Engineer: The target is a biotin/lipoyl attachment domain-containing protein from Actinomycetes, with this sequence: MRHEVVAELPGNIWKIEVEPGARVEPGHCLLVMETMKMEIPVHAETAALVAEVRVAPGDQVAAGDVLVVLAP

The starting design is a 92-residue minibinder: DEESRRELETILRILRRNAERSKELGSPGYLRSLARSLRKAADILAEHYGIDISSLRERFRELRRMIEEREDYKEVYDALIDLMEDIEELLQ

Predicted structure:
Amino acid sequence: MRHEVVAELPGNIWKIEVEPGARVEPGHCLLVMETMKMEIPVHAETAALVAEVRVAPGDQVAAGDVLVVLAP
Amino acid sequence: DEESRRELETILRILRRNAERSKELGSPGYLRSLARSLRKAADILAEHYGIDISSLRERFRELRRMIEEREDYKEVYDALIDLMEDIEELLQ
């Protein structure tokens, strides 16, 4: 079942750490957001395949925006 | 203001959760960036909220030393997380 990783806060995408097709494990960093000049890593919570990366560095996102789609 | 304060509280909780997860998963690679972000949060407390952070300066100095000397990463994460908790309380 596909799983959407969403932004918890509004902010900017600072860098992307994975590509579509990559296999990730729990704790693997998917991307880094920036808000209030603080770096906020976003980690995978389960083992998964990265199906899509829906954001790029420099993008502004709102809370609830989909960042990455993972598949089992 | 209160909205900005609540955003900072949320950010600090997310940073602490990230540190706890990284410690559990054995991932020392995020120590520097988490410590840097925590220091910026402390600077915001001092600059914009007038909170005295002088008691934290030695702890930040020690944390930096532990990271640079490649001490046991679990101990470094413990120190980082303890500092995060104390900073979160100052914001309460």

Where do they meet?

Analyst: The binder's first two helices cover target strand residues Thr35, Met38 to Pro41, and His43, along with neighboring loops. The structures are models, and every effect on binding is a prediction drawn from them, not a measurement.

Engineer: The first trial changes binder asparagine 18 to serine and lysine 40 to glutamine. Asn18 hydrogen-bonds to the target's Pro41 backbone and touches His43; Lys40 rests against target Lys37 and bonds to its backbone.

Analyst: Computed binding holds about level, so the start remains the baseline. Ser18 touches target Pro41 and hydrogen-bonds to His43, Gln40 meets Met38, and binder Leu25 loses target Pro26. Gains and losses may cancel.

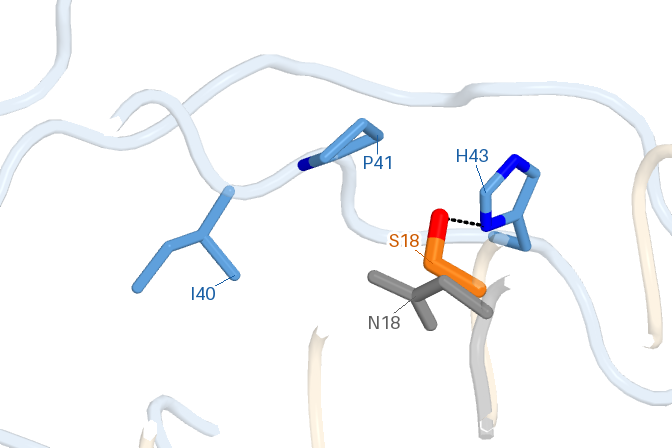
Asparagine 18 to serine near target Ile40, Pro41 and His43, with the old side chain gray, the new one orange and the target blue. Only one of the repeated predictions is pictured each time, with dashes for its possible hydrogen bonds; the text counts only contacts that most of the models share.

Engineer: What about leucine 15 to isoleucine and leucine 34 to phenylalanine? These leucines contact target Ile40 and Pro41, respectively.

Analyst: There is little change in computed binding, and neither is kept. Ile15 adds target Met38, Phe34 stays on Pro41, and binder Ser33 gains a hydrogen bond to target Glu39. Both positions remain hydrophobic, which probably explains the tolerance.

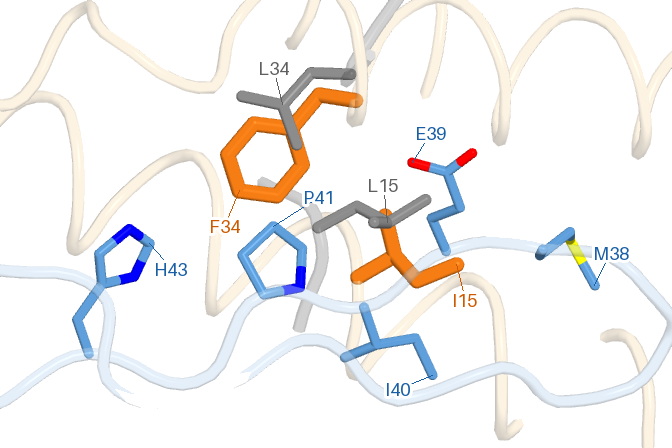
Leucine 15 to isoleucine and leucine 34 to phenylalanine, with target Met38 to Pro41 and His43.

Engineer: Next come glutamate 7 to aspartate, arginine 17 to tyrosine, leucine 34 to tyrosine and lysine 40 to glycine. On the target, Glu7 grazes Met36, Arg17 pairs with Glu8, Leu34 meets Pro41 and Lys40 holds Lys37.

Analyst: Computed binding goes down, and the baseline stays. The variant has no reliable placement to read contacts from. Tyrosine cannot replace arginine's salt bridge, and glycine tends to loosen helices, so either could contribute.

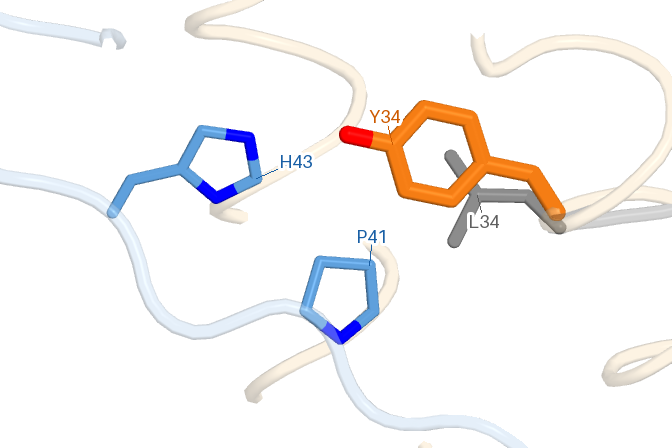
Leucine 34 to tyrosine beside target Pro41 and His43.

Engineer: And leucine 8 to asparagine with leucine 25 to methionine? Leu8 lies against target Met38, and Leu25 against Pro26 and Gly27.

Analyst: The pair is dropped, because computed binding goes down sharply. The docking is uncertain, but a polar amide is plausibly a poor substitute for leucine against methionine.

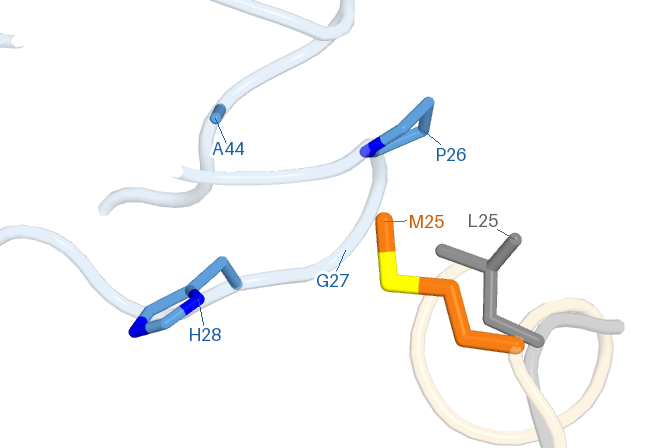
Leucine 25 to methionine, overlaid on the earlier design's pose, near target Pro26, Gly27, His28 and Ala44.

Engineer: Take isoleucine 11 to phenylalanine, asparagine 18 to tyrosine and lysine 40 to glutamate. Ile11 nestles among target Thr35, Met36, Met38 and Ile40, while Asn18 bonds to Pro41 and Lys40 to Lys37.

Analyst: Computed binding goes far down, leaving the baseline in place. No dependable arrangement emerges. The two rings may crowd spaces that fit smaller side chains, though the glutamate cannot be cleared.

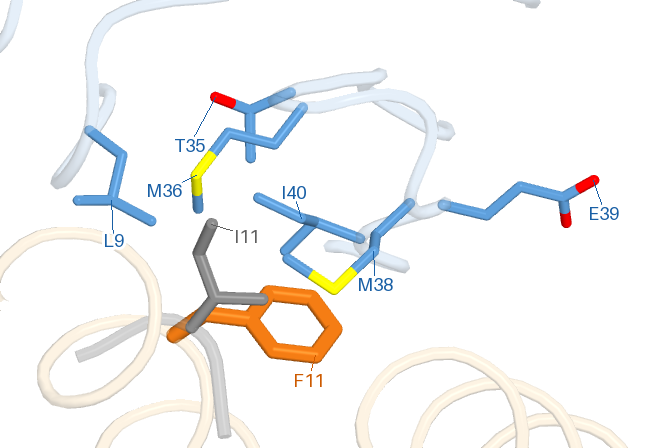
Isoleucine 11 to phenylalanine among target Leu9, Thr35, Met36, Met38 and Ile40.

Engineer: How about arginine 21 to lysine and tyrosine 30 to alanine? Arg21 forms a salt bridge with target Glu45, and Tyr30 touches Cys29.

Analyst: Computed binding is about the same, and neither carries forward. Lys21 only brushes target Glu45, and Ala30 only brushes His43. The original contacts therefore seem dispensable.

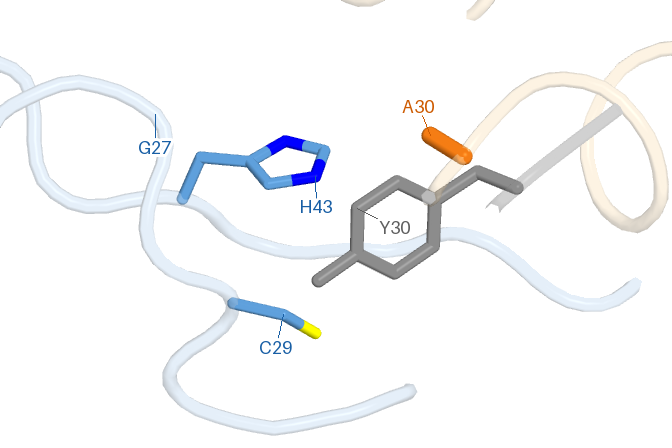
Tyrosine 30 to alanine near target Gly27, Cys29 and His43.

Engineer: Now asparagine 18 to leucine and leucine 25 to valine, which contact target Pro41 and His43, and Pro26 and Gly27, respectively.

Analyst: Down goes computed binding, so the baseline stands. The binder's position is unclear. Leucine's side chain cannot hydrogen-bond, and valine may be too short to reach the target loop.

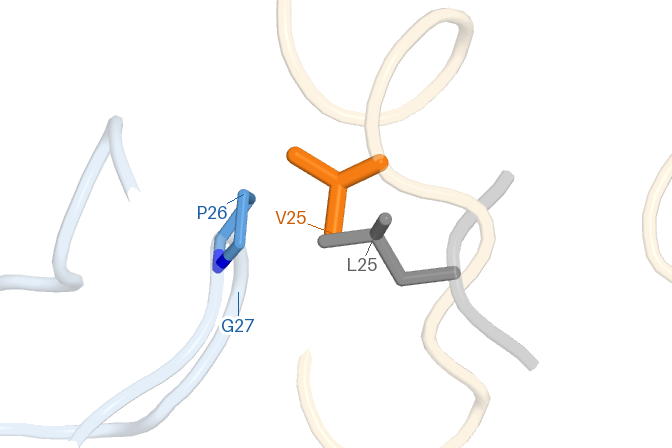
Leucine 25 to valine beside target Pro26 and Gly27.

Engineer: What of isoleucine 11 to lysine and serine 33 to tyrosine? Ile11 fills the patch around target Met38 and Ile40, while Ser33 skims Glu39.

Analyst: Computed binding goes down steeply, and both are discarded. Without a trustworthy complex I can only infer that burying a charge in that hydrophobic patch is costly. The bulkier tyrosine could also interfere.

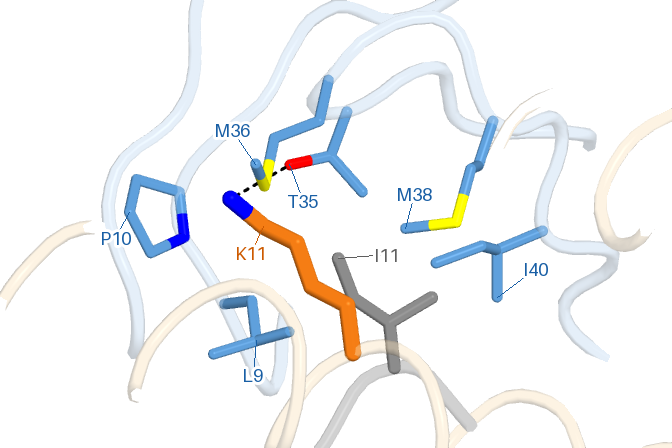
Isoleucine 11 to lysine among target Leu9, Pro10, Thr35, Met36, Met38 and Ile40.

Engineer: Consider serine 4 to glycine, leucine 25 to glutamine, serine 37 to glycine and isoleucine 44 to valine. On the target, Ser4 grazes Met36, Ile44 grazes Met36 and Met38, Leu25 covers Pro26 and Gly27, and Ser37 touches Met38 and bonds to the Glu39 backbone.

Analyst: This set is left behind, as computed binding goes down. The docking is unresolved. Gly37 has no side chain for hydrogen bonding, and both glycines might weaken their helices.

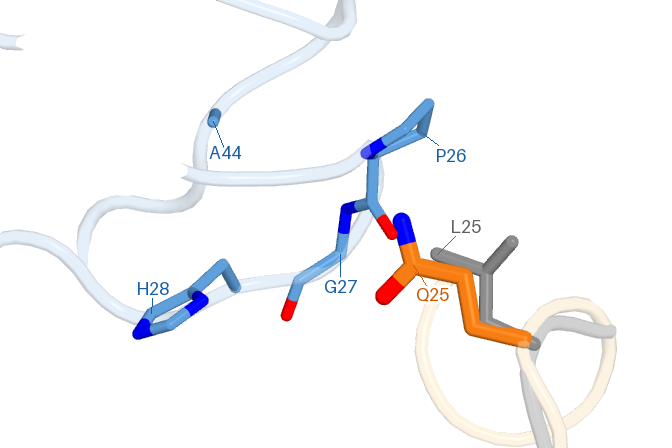
Leucine 25 to glutamine, overlaid on the earlier design's pose, near target Pro26, Gly27, His28 and Ala44.

Engineer: Suppose we change isoleucine 11 to valine, in the target's Met38 patch, and asparagine 18 to histidine, beside its Pro41 and His43.

Analyst: Computed binding hardly moves, and the baseline is unchanged. Val11 keeps target Met38 and Ile40, trading Thr35 and Met36 for Leu9. His18 hydrogen-bonds to target His43. A branched hydrophobic residue at 11 and a neutral polar one at 18 appear sufficient.

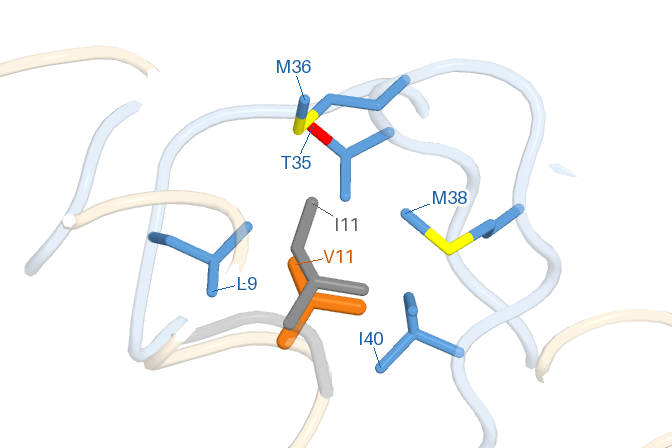
Isoleucine 11 to valine among target Leu9, Thr35, Met36, Met38 and Ile40.

Engineer: Next are glutamate 7 to lysine, leucine 8 to phenylalanine, leucine 15 to valine and alanine 41 to aspartate. On the target, Glu7 skims Met36, Leu8 contacts Met38, Leu15 contacts Ile40 and Ala41 skims Met38.

Analyst: Computed binding goes down a long way, and none is kept. No placement is convincing. Reshaping the hydrophobic contacts while adding a charge near target Met38 may spoil the fit.

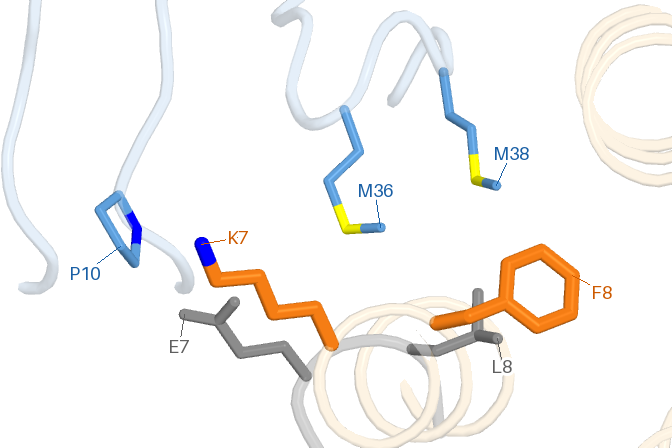
Leucine 8 to phenylalanine and glutamate 7 to lysine, near target Pro10, Met36 and Met38.

Engineer: What about glutamate 7 to methionine, threonine 10 to leucine, arginine 21 to leucine and tyrosine 30 to phenylalanine? In order, the old residues graze target Met36, touch Leu9, pair with Glu45 and touch Cys29.

Analyst: Computed binding goes up, making this the baseline. On the target, Met7 lies against Pro10 and Met36, Leu10 against Leu9, Leu21 against His43, and Phe30 against Cys29, Pro41 and His43. Broader hydrophobic contact probably outweighs the lost salt bridge, though no single mutation can take credit.

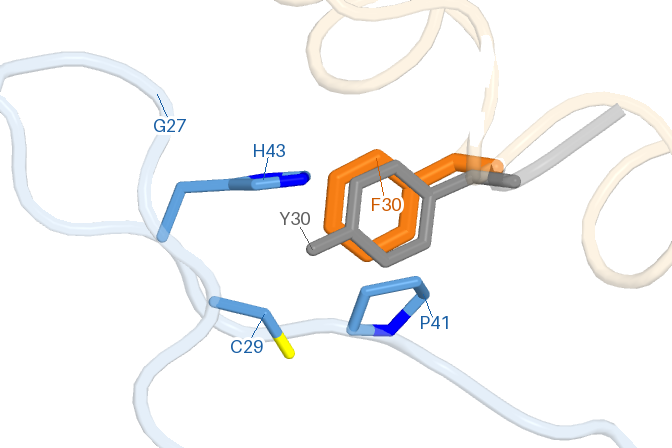
Tyrosine 30 to phenylalanine near target Gly27, Cys29, Pro41 and His43.

Engineer: From there, take methionine 7 to valine, leucine 21 to tyrosine, lysine 40 to glutamine and alanine 41 to valine. On the target, Met7 covers Pro10 and Met36, Leu21 meets His43, Lys40 touches Lys37 and Met38, and Ala41 grazes Met38.

Analyst: Computed binding goes down heavily, so the baseline holds. The geometry is uncertain. Val7 may lack reach, while Tyr21 or Val41 may crowd the interface. Gln40, tolerated earlier, is less suspect.

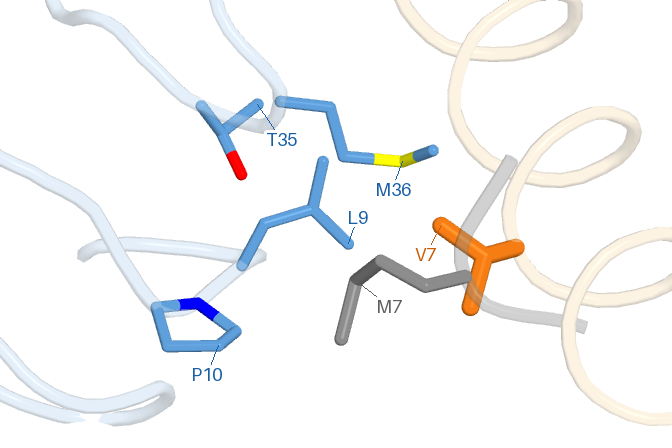
Methionine 7 to valine near target Leu9, Pro10, Thr35 and Met36.

Engineer: And lysine 23 to arginine with isoleucine 81 to methionine, in the fourth helix? Neither has steady target contact.

Analyst: Computed binding goes up, and both join the baseline. Neither new residue holds the target either. Binder Met7 gains target Thr35 and binder Ser33 bonds to target Glu39, while binder Phe30 and Leu34 lose target Cys29 and Pro41, respectively. These shifts don't clearly explain the gain.

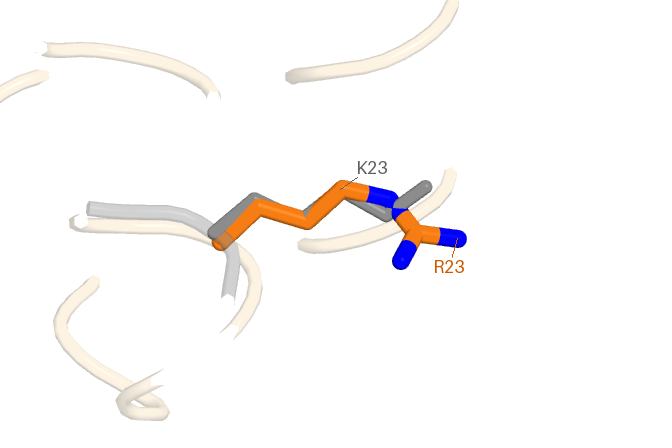
Lysine 23 to arginine, with no target residue close enough to draw.

Engineer: Now asparagine 18 to serine and serine 22 to threonine. Asn18 still bonds to the target's Pro41 backbone and touches His43, which Ser22 just brushes.

Analyst: Up goes computed binding, and the pair carries forward. Ser18 hydrogen-bonds to target His43, and Thr22 fits against Gly27 and His43. Threonine's extra methyl may fill a gap. Ser18 appeared earlier without a net gain, so its benefit, if any, may depend on its neighbors.

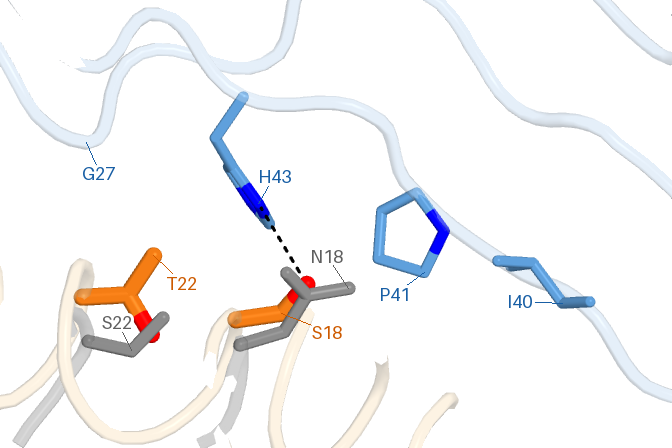
Asparagine 18 to serine and serine 22 to threonine, with target Gly27, Ile40, Pro41 and His43.

Engineer: How do isoleucine 11 to glutamate, arginine 17 to histidine and leucine 21 to phenylalanine fare? Ile11 occupies the target's Met38 patch, Arg17 now pairs with Glu8 and Glu45, and Leu21 skims Gly27 and His43 to Glu45.

Analyst: Computed binding goes down drastically, and the baseline stays. The complex is poorly defined. Glu11 would put a charge among hydrophobic groups, and mostly neutral histidine is unlikely to sustain arginine's salt bridges.

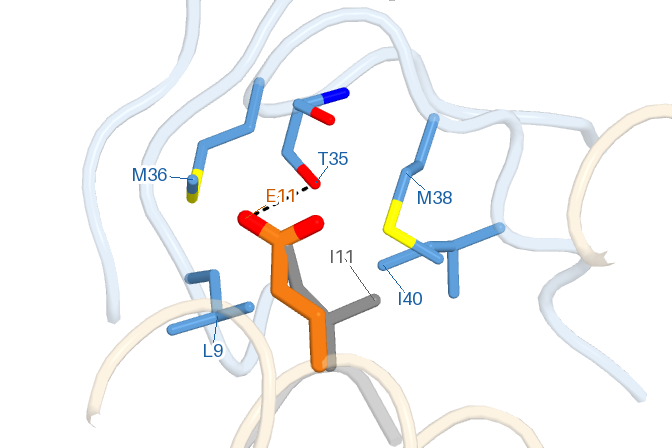
Isoleucine 11 to glutamate among target Leu9, Thr35, Met36, Met38 and Ile40.

Engineer: Then aspartate 1 to serine, serine 37 to aspartate and lysine 40 to glutamine? Asp1 has no steady target contact. Ser37 touches target Met38 and bonds to the Glu39 backbone, and Lys40 lies along Lys37 and Met38.

Analyst: These enter the baseline, as computed binding goes up. Ser1 stays clear of the target. Asp37 keeps serine's interactions and adds contact with target Glu39, Gln40 keeps lysine's partners, and binder Ile11 gains target Leu9. A carboxylate accepts backbone hydrogen bonds well, and less positive charge near target Lys37 may help, but the contributions are inseparable.

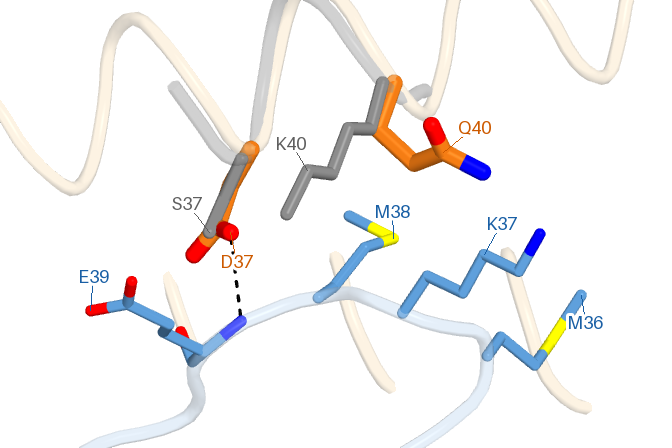
Serine 37 to aspartate and lysine 40 to glutamine, beside target Met36, Lys37, Met38 and Glu39.

Engineer: Take arginine 17 to proline, serine 18 to aspartate, phenylalanine 30 to leucine and isoleucine 44 to leucine. On the target, Arg17 pairs with Glu8 and Glu45, Ser18 bonds to His43, Phe30 covers Pro41 and His43, and Ile44 grazes Met36.

Analyst: Computed binding goes far down, and all are dropped. No clear docking results. Proline is the likeliest cause, since it removes the salt bridges and tends to kink helices.

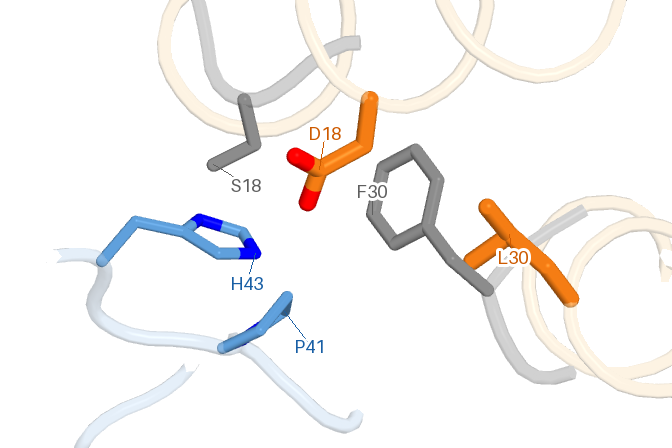
Serine 18 to aspartate and phenylalanine 30 to leucine, near target Pro41 and His43.

Engineer: What about leucine 10 to tyrosine, isoleucine 11 to valine, isoleucine 14 to tryptophan and serine 33 to glutamate? The first three touch target Leu9, with Ile11 also in the Met38 patch and Ile14 against Glu8. Ser33 bonds to target Glu39.

Analyst: Computed binding goes down sharply, so the baseline remains. The placement is doubtful. Valine was tolerated before, which points toward the large rings crowding target Leu9, or binder Glu33 repelling target Glu39.

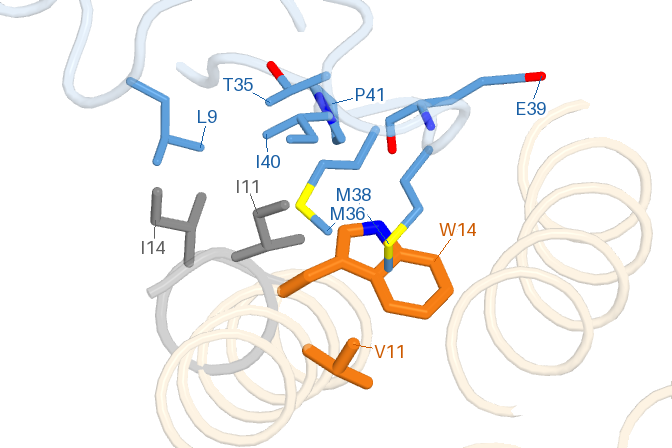
Isoleucine 11 to valine and isoleucine 14 to tryptophan, overlaid on the earlier design's pose, near target Leu9, Met38, Ile40 and Pro41.

Engineer: Which design is best overall?

Analyst: The current baseline, with a confidently modeled interface and computed binding far above the start. It carries Ser1, Met7, Leu10, Ser18, Leu21, Thr22, Arg23, Phe30, Asp37, Gln40 and Met81: SEESRRMLELILRILRRSAELTRELGSPGFLRSLARDLRQAADILAEHYGIDISSLRERFRELRRMIEEREDYKEVYDALMDLMEDIEELLQ

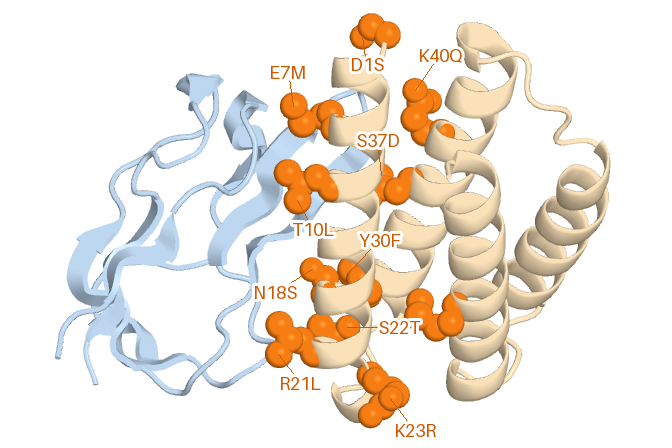
The final complex, with the target pale blue, the binder pale orange and side chains that differ from the start as orange spheres.

Engineer: So what does this target want from a binder?

Analyst: The predictions favor aliphatic side chains at binder positions 7, 8, 10, 11 and 14, covering target Leu9, Pro10, Met36, Met38 and Ile40. Around target His43, they favor a neutral hydrogen-bonding residue at 18, with Thr22 and Phe30 alongside, and Leu21 and Leu25 against the nearby loops.

Polar contacts complete the predicted interface. Binder Arg17 pairs with target Glu8 and Glu45, binder Ser33, Arg36 and Asp37 engage target Glu39, and binder Gln40 lies along target Lys37 and Met38.

The predictions argue against charge at binder position 11, aromatic rings at 11, 14 or 21, replacing Arg17 or Leu25, and glycine or proline within the contacting helices. Those mutations all come in combinations, so each warning is an inference.